# Redesigning a minibinder for 6-carboxy-5,6,7,8-tetrahydropterin synthase

The target is 6-carboxy-5,6,7,8-tetrahydropterin synthase: MYELEKTFHFEAGHVLEYHDGKCRGPHGHSYTLTVKIRSNTLIASGPKMNMVQDFSDISAIVKPMIEKHLDHKWLNDSLNTKTPTTEVIVKWIYDYLEPRLPLLYSICISETASSKVTYTRS

The starting minibinder: NDDFRIIKENKTKDGYILLAIRAKKGHKYNKEEDRKILEELAKDEGFELLSINHKKKDGRHHFFVIITPIQ

Structure prediction before any mutation:
């Protein structure tokens, strides 16, 4: 089983309208997005032979989503929710990418170096 | 202000404004001083600064800023 991992970054703002903690007001974050792909097989021939999937092809799918919906955006608006928690964000990204990346295994989102949320569909 | 340039601006449905700001080449970053400068610049234009995030990218200092109209 091969696993590929590619990391992306974006900045976005939000407000958690019903949260009772320190994240209640408007604020921004620098997010780290990690995309994991899994396969038992490699491409058999051609210019991508012996790859699971070319990393540049993965980027070509993920970067437009980030630019259009996430980077320097208001996540409450982009995700159409009053509570864009990290859990909501990671699932939204998974649901967006799944039909476009058939080998997608998991999505991981981090706001800080010490905490992250991973979503996968079993 | 000549030291900071707005690179990108987005307005939310609730009226918040998101700014990507780039400092001039050679700017010496200081967290407290740069925050105070950006707060004053926003206030002069009739806005309150709600959030600021800094990163260095391609040798330049960048700020992601959230502001709202004062009232």
């Amino acid at each position: 089983m091969y696993e590929l991992e590619k990391t992306f970054h974006f900045e976005a703002g939000h407000v958690l309208e019903y949260h009772d903690g320190k994240c209640r007001g408007p604020h921004g974050h620098s997010y780290t997005l990690t995309v994991k792909i899994r396969s038992n097989t490699l491409i058999a021939s051609g210019p991508k032979m012996n790859m699971v999937q070319d990393f540049s092809d993965i980027s070509a799918i993920v970067k437009p989503m980030i630019e259009k919906h996430l980077d320097h955006k208001w996540l409450n608006d982009s995700l159409n929710t009053k509570t864009p928690t990290t859990e909501v964000i990671v699932k939204w990204i998974y649901d967006y990418l799944e039909p476009r990346l058939p080998l997608l295994y998991s999505i991981c989102i981090s706001e800080t170096a010490s905490s992250k949320v991973t979503y996968t569909r079993s | 202000n000549d030291d900071f340039r707005i690179i990108k601006e987005n307005k939310t449905k609730d009226g918040y404004i998101l700014l990507a700001i780039r400092a001039k080449k050679g700017h010496k970053y200081n967290k407290e001083e740069d925050r105070k400068i950006l707060e004053e610049l926003a206030k002069d234009e009739g806005f309150e600064l709600l959030s600021i995030n800094h990163k260095k990218k391609d040798g330049r200092h960048h700020f992601f800023v959230i502001i709202t109209p004062i009232q």

Every structure and binding effect described here is a computed prediction rather than a measurement.

Step 1. Two of the binder's strand residues change, threonine 12 to methionine and asparagine 53 to histidine. Thr12 rests against the target's Trp74, while Asn53 only grazes its Gly28 and His29. The pair is predicted to be damaging, and no reliable bound structure emerges. Either larger side chain may crowd the interface, so the original remains the parent sequence.

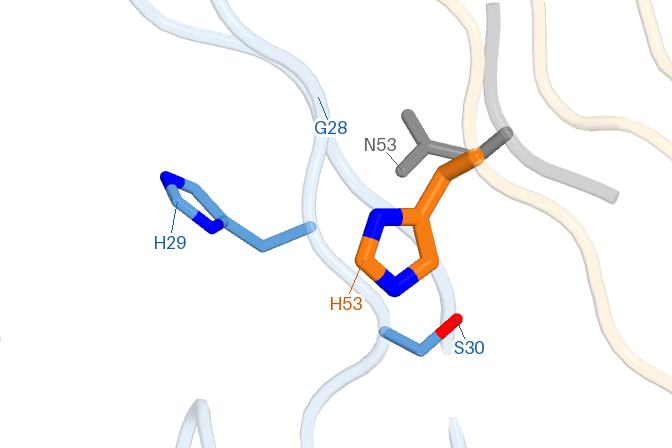
Asparagine 53 to histidine near target Gly28, His29 and Ser30, with the old side chain gray, the new one orange and target residues blue. Dashes in these pictures mark polar contacts in a single prediction; a bond that most other predictions lack is treated as absent in the text.

Step 2. The substitution is lysine 57 to arginine, at a strand position with no lasting hold on the target. Predicted binding is essentially unchanged. Arginine keeps the positive charge and also finds no stable partner, and the parent sequence stays.

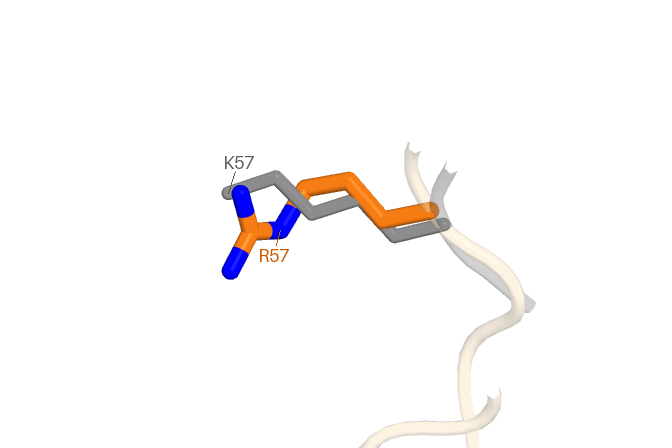
Lysine 57 to arginine, with no target residue close enough to draw.

Step 3. This step combines threonine 12 to phenylalanine with phenylalanine 64 to leucine. Thr12 touches the target's Trp74, and Phe64 extends from its strand across target Glu11, Ala12, Gly13, Gly28 and His72. The calculation disfavors the pair, which is dropped. Without a dependable placement on the target, the contacts cannot show which substitution is responsible.

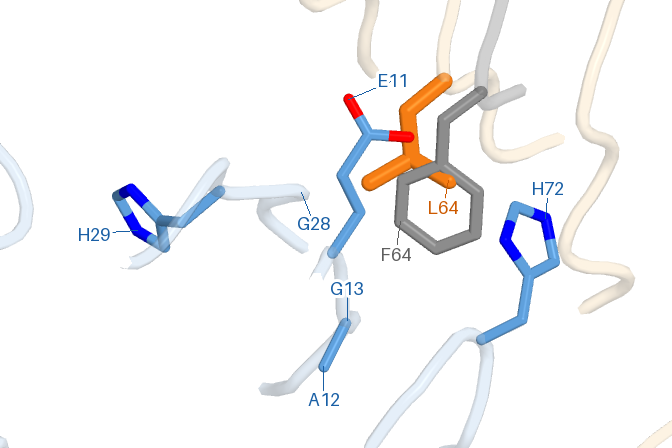
Phenylalanine 64 to leucine near target Glu11, Ala12, Gly13, Gly28, His29 and His72.

Step 4. Phenylalanine 64 to leucine is made alone, removing the ring that spans that broad patch. It is predicted to be advantageous and enters the parent sequence. Leu64 touches only the target's Glu11 and Ala12, and binder Lys8 leaves target His72, but binder Asn53 now lies against target His29 and hydrogen-bonds to Ser30. The smaller side chain probably lets the neighboring strand settle onto the target. This also points to Phe12 as the trouble in step 3.

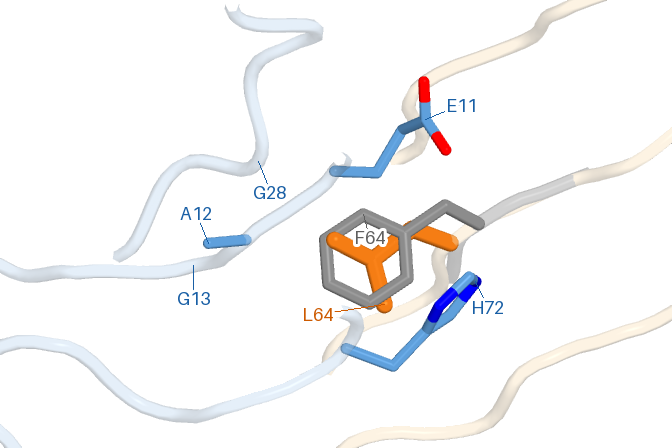
Phenylalanine 64 to leucine beside target Glu11, Ala12, Gly13, Gly28 and His72.

Step 5. Aspartate 14 to serine alters a binder loop residue that just brushes the target's Trp74. The substitution is predicted to be tolerated, with no clear gain, and is not kept. Ser14 makes no consistent contact, suggesting that this position contributes little.

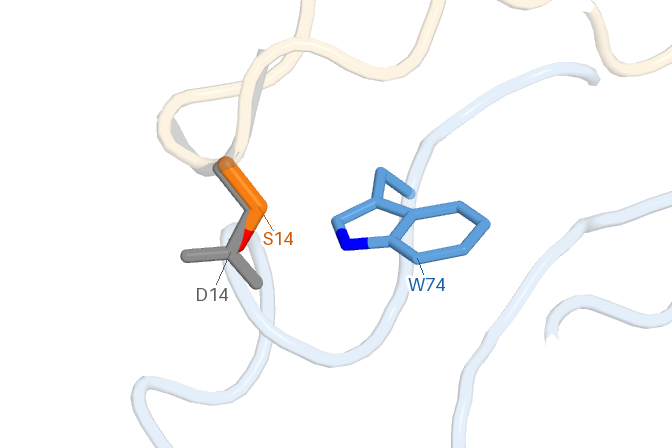
Aspartate 14 to serine near target Trp74.

Step 6. In the same loop comes lysine 13 to leucine. Lys13 leans on the target's Asp77 and forms a backbone hydrogen bond with it. By the score the variant is level with the parent sequence, which stays. Leu13 preserves both interactions, so the positive charge appears dispensable even beside an acidic residue.

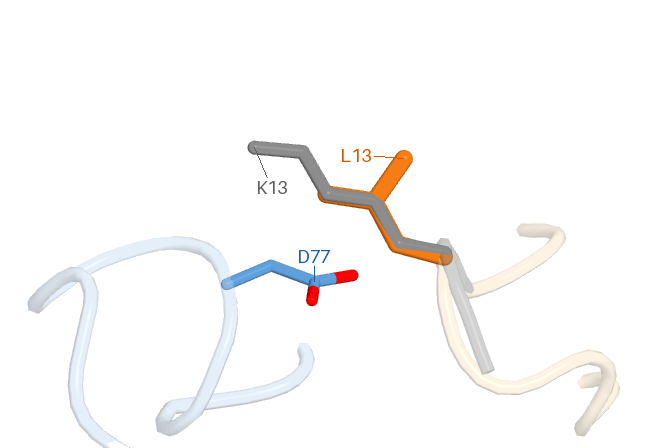
Lysine 13 to leucine beside target Asp77.

Step 7. Lysine 57 to arginine is tried with Leu64 in place, where Lys57 still lacks a regular partner. Predicted binding stays about the same, and the substitution is not adopted. Arg57 does form a salt bridge with the target's Glu11, but an exposed ion pair may barely repay the cost of displacing water.

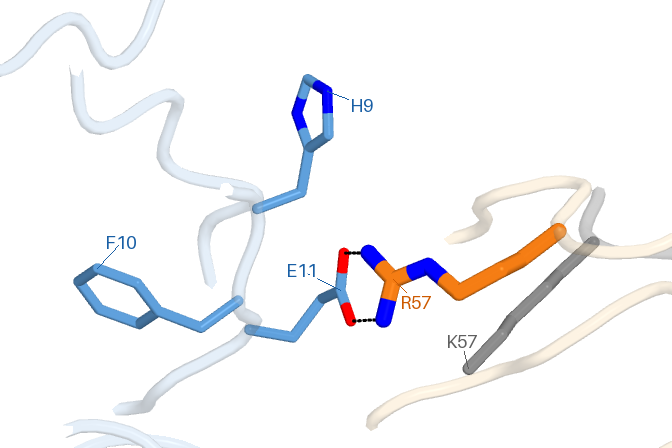
Lysine 57 to arginine near target His9, Phe10 and Glu11.

Step 8. Lysine 13 to alanine accompanies leucine 64 to phenylalanine. Lys13 contacts the target's Asp77, and Leu64 its Glu11 and Ala12. The result is a predicted loss, and neither is kept. Ala13 retains the backbone hydrogen bond but gives up the packing. Phe64 recovers its wide footprint while binder Asn53 loses target His29 and Ser30. That mirrors step 4 and makes the ring the likelier cause, though alanine may contribute.

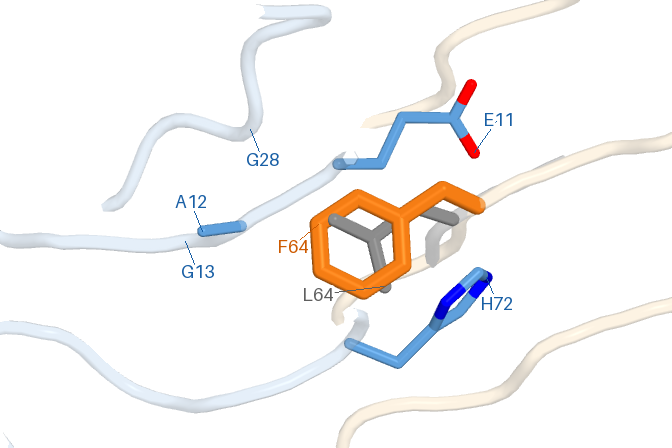
Leucine 64 to phenylalanine beside target Glu11, Ala12, Gly13, Gly28 and His72.

Step 9. The substitutions are tyrosine 16 to phenylalanine and leucine 64 to isoleucine. Tyr16, on a strand, meets the target's Pro26 and Trp74, while Leu64 meets its Glu11 and Ala12. This variant is inferior by the score and is set aside. Phe16 keeps the same partners, but Ile64 loses Ala12. Binder Leu18 also slips off target Trp74, and binder Ser51 loses a hydrogen bond to the backbone of target Gly28. Isoleucine's branch near the backbone may fit poorly, although the missing tyrosine hydroxyl could matter too.

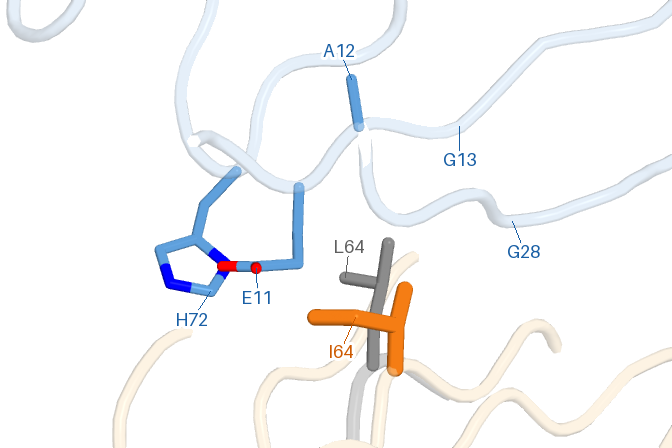
Leucine 64 to isoleucine near target Glu11, Ala12, Gly13, Gly28 and His72.

Step 10. Lysine 13 to asparagine revisits the loop contact with the target's Asp77. The calculation is indifferent, so Lys13 stays. Asn13 maintains the packing and the backbone hydrogen bond. Since charged, nonpolar and polar residues all serve, the backbone probably matters more here than side-chain chemistry.

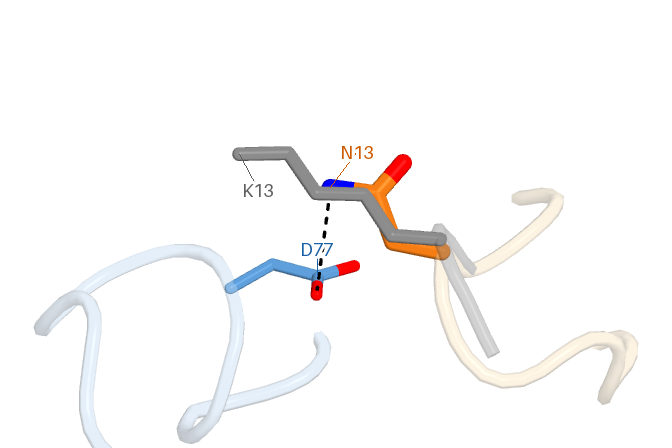
Lysine 13 to asparagine beside target Asp77.

Step 11. Threonine 12 to isoleucine is paired with asparagine 53 to lysine. Thr12 sits on the target's Trp74, while Asn53 lies against its Gly28 and His29 and hydrogen-bonds to Ser30. Predicted binding is reduced, and the parent sequence stands. Ile12 reaches target His72 and Lys73 as well as Trp74, but Lys53 hardly meets the target, and binder Lys13 loses its backbone bond to target Asp77. The added packing seems not to make up for the lost hydrogen bonds, though neither substitution is tested alone.

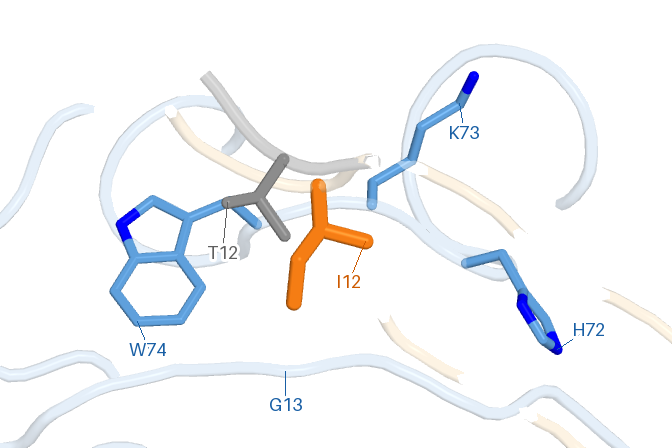
Threonine 12 to isoleucine near target Gly13, His72, Lys73 and Trp74, with the old binder superimposed on the new complex.

Step 12. This step makes leucine 18 to lysine and lysine 55 to glutamate, both on strands. Leu18 nestles against the target's Lys73 and Trp74, and Lys55 forms a salt bridge with its Glu11. The pair is predicted to be severely damaging and is discarded, with no credible complex found. Like-charge repulsion is plausible at both sites: Lys18 would replace a hydrophobic contact with a positive charge near Lys73, and Glu55 would face another glutamate.

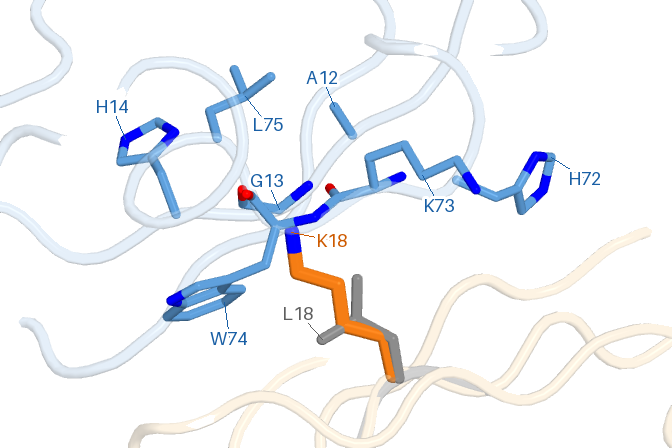
Leucine 18 to lysine near target His72, Lys73 and Trp74, with the variant superimposed on the earlier design's complex.

Step 13. Leucine 41 to methionine, in the binder's helix, joins lysine 57 to arginine. Neither old residue holds a contact with the target. The calculation favors the pair, and both enter the parent sequence. Arg57 forms a salt bridge to target Glu11, as it did without benefit in step 7. The difference therefore appears to involve Met41, which stays off the interface. It might adjust the binder's own packing, but the contacts do not explain the gain.

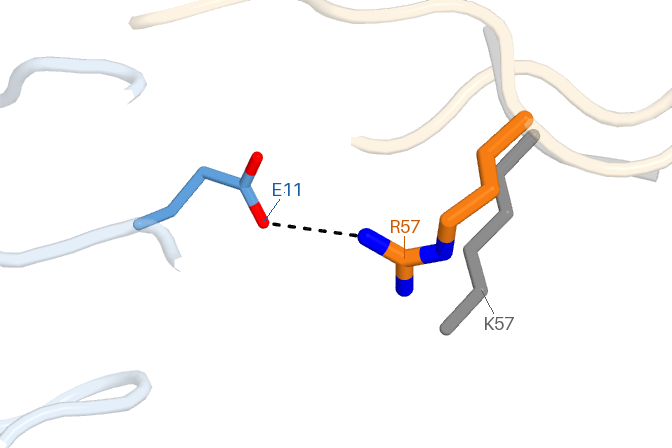
Lysine 57 to arginine beside target Glu11.

Step 14. Tyrosine 16 to leucine comes with leucine 64 to phenylalanine. Tyr16 touches the target's Pro26 and Trp74, and Leu64 now touches its Glu11, Ala12 and His72. The variant is inferior by the score and is not carried forward. Leu16 keeps its partners. With Phe64, binder Asn53 again loses target His29 and Ser30, bonding to the Gly28 backbone instead, and binder Arg57 loses its salt bridge. The recurring pattern suggests that the ring displaces the neighboring strand, though Leu16 may share the cost.

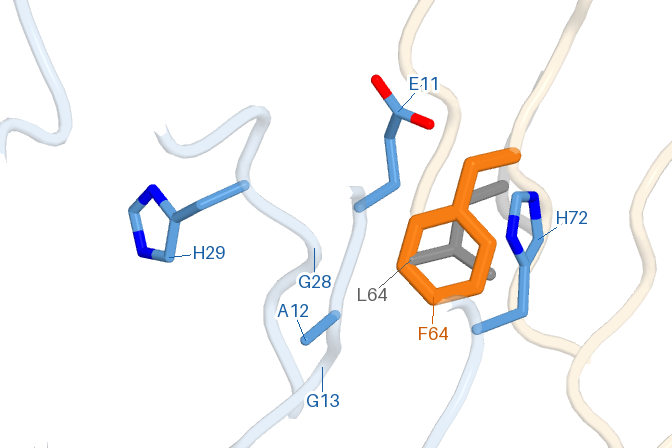
Leucine 64 to phenylalanine near target Glu11, Ala12, Gly13, Gly28, His29 and His72.

Step 15. Serine 51 to aspartate and arginine 57 to histidine alter the same strand. Ser51 skims the target's Pro26, His27 and Gly28, and Arg57 pairs with its Glu11. Together they are predicted to be tolerated, without displacing the parent sequence. Asp51 contacts target His27 and hydrogen-bonds to the Gly28 backbone, while His57 loses touch with the target. The effects may cancel, or both may be small.

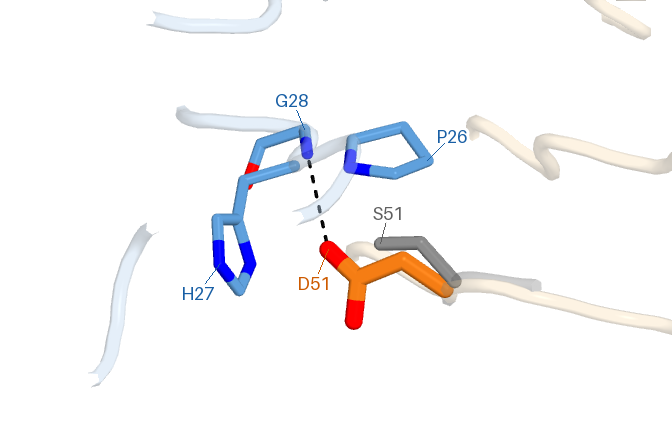
Serine 51 to aspartate beside target Pro26, His27 and Gly28.

Step 16. The substitutions are alanine 20 to proline and lysine 56 to methionine, both on strands. Ala20 touches the target's His72, while Lys56 has no settled contact. Predicted binding is improved, and both are kept. Pro20 still meets His72, and Met56 remains off the interface. Nearby, binder Arg57 adds a salt bridge to target Asp71, and binder Lys55 lies against target Glu11. Proline's rigid ring might subtly reposition the strands, but the credit cannot be divided between the two substitutions.

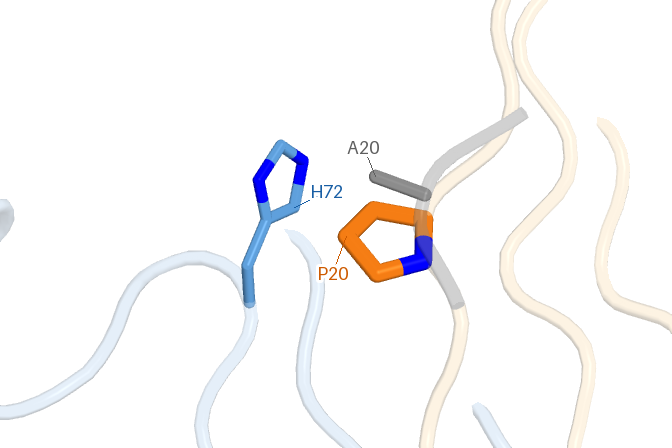
Alanine 20 to proline beside target His72.

The best design overall comes from step 16 and carries Pro20, Met41, Met56, Arg57 and Leu64. It is far superior to the start by the score, with a confidently modelled interface.

Its sequence is: NDDFRIIKENKTKDGYILLPIRAKKGHKYNKEEDRKILEEMAKDEGFELLSINHKMRDGRHHFLVIITPIQ

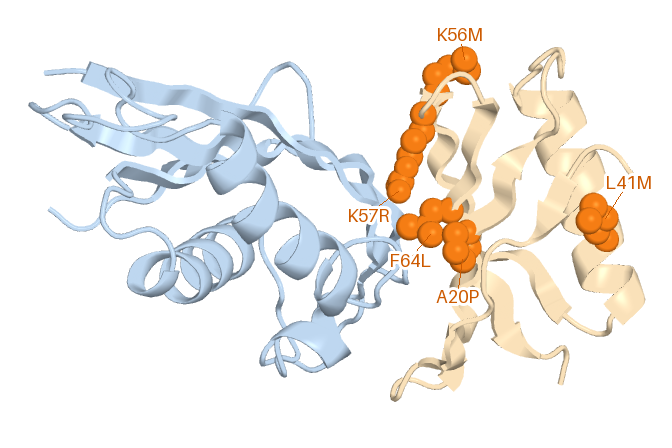
The final complex, with the target pale blue, the binder pale orange and side chains that differ from the start as orange spheres.

For this target, the predictions favor a binder that covers Pro26 and the His72–Trp74 loop with largely hydrophobic side chains, here Tyr16, Leu18, Pro20, Leu50 and Ile66, alongside a small Thr12. Binder position 64 does best with leucine, apparently because it lets Asn53 hydrogen-bond to target Ser30. Further hydrogen bonds run from binder Asn10 to the backbone of target His72, and from the backbone of binder residue 13 to target Asp77. The side chains at binder positions 13 and 14 tolerate change. Positive residues at 55 and 57 suit the target's acidic Glu11 and Asp71, although adding the Arg57 salt bridge to Glu11 alone brings no predicted gain.

The clearest things to avoid are phenylalanine at binder positions 64 and 12. Other bulky residues at 12, replacements for Tyr16 or Asn53, and isoleucine at 64 are suspect, but were disfavored only in combinations. The largest predicted loss comes from placing like charges opposite the target's Lys73 and Glu11 together.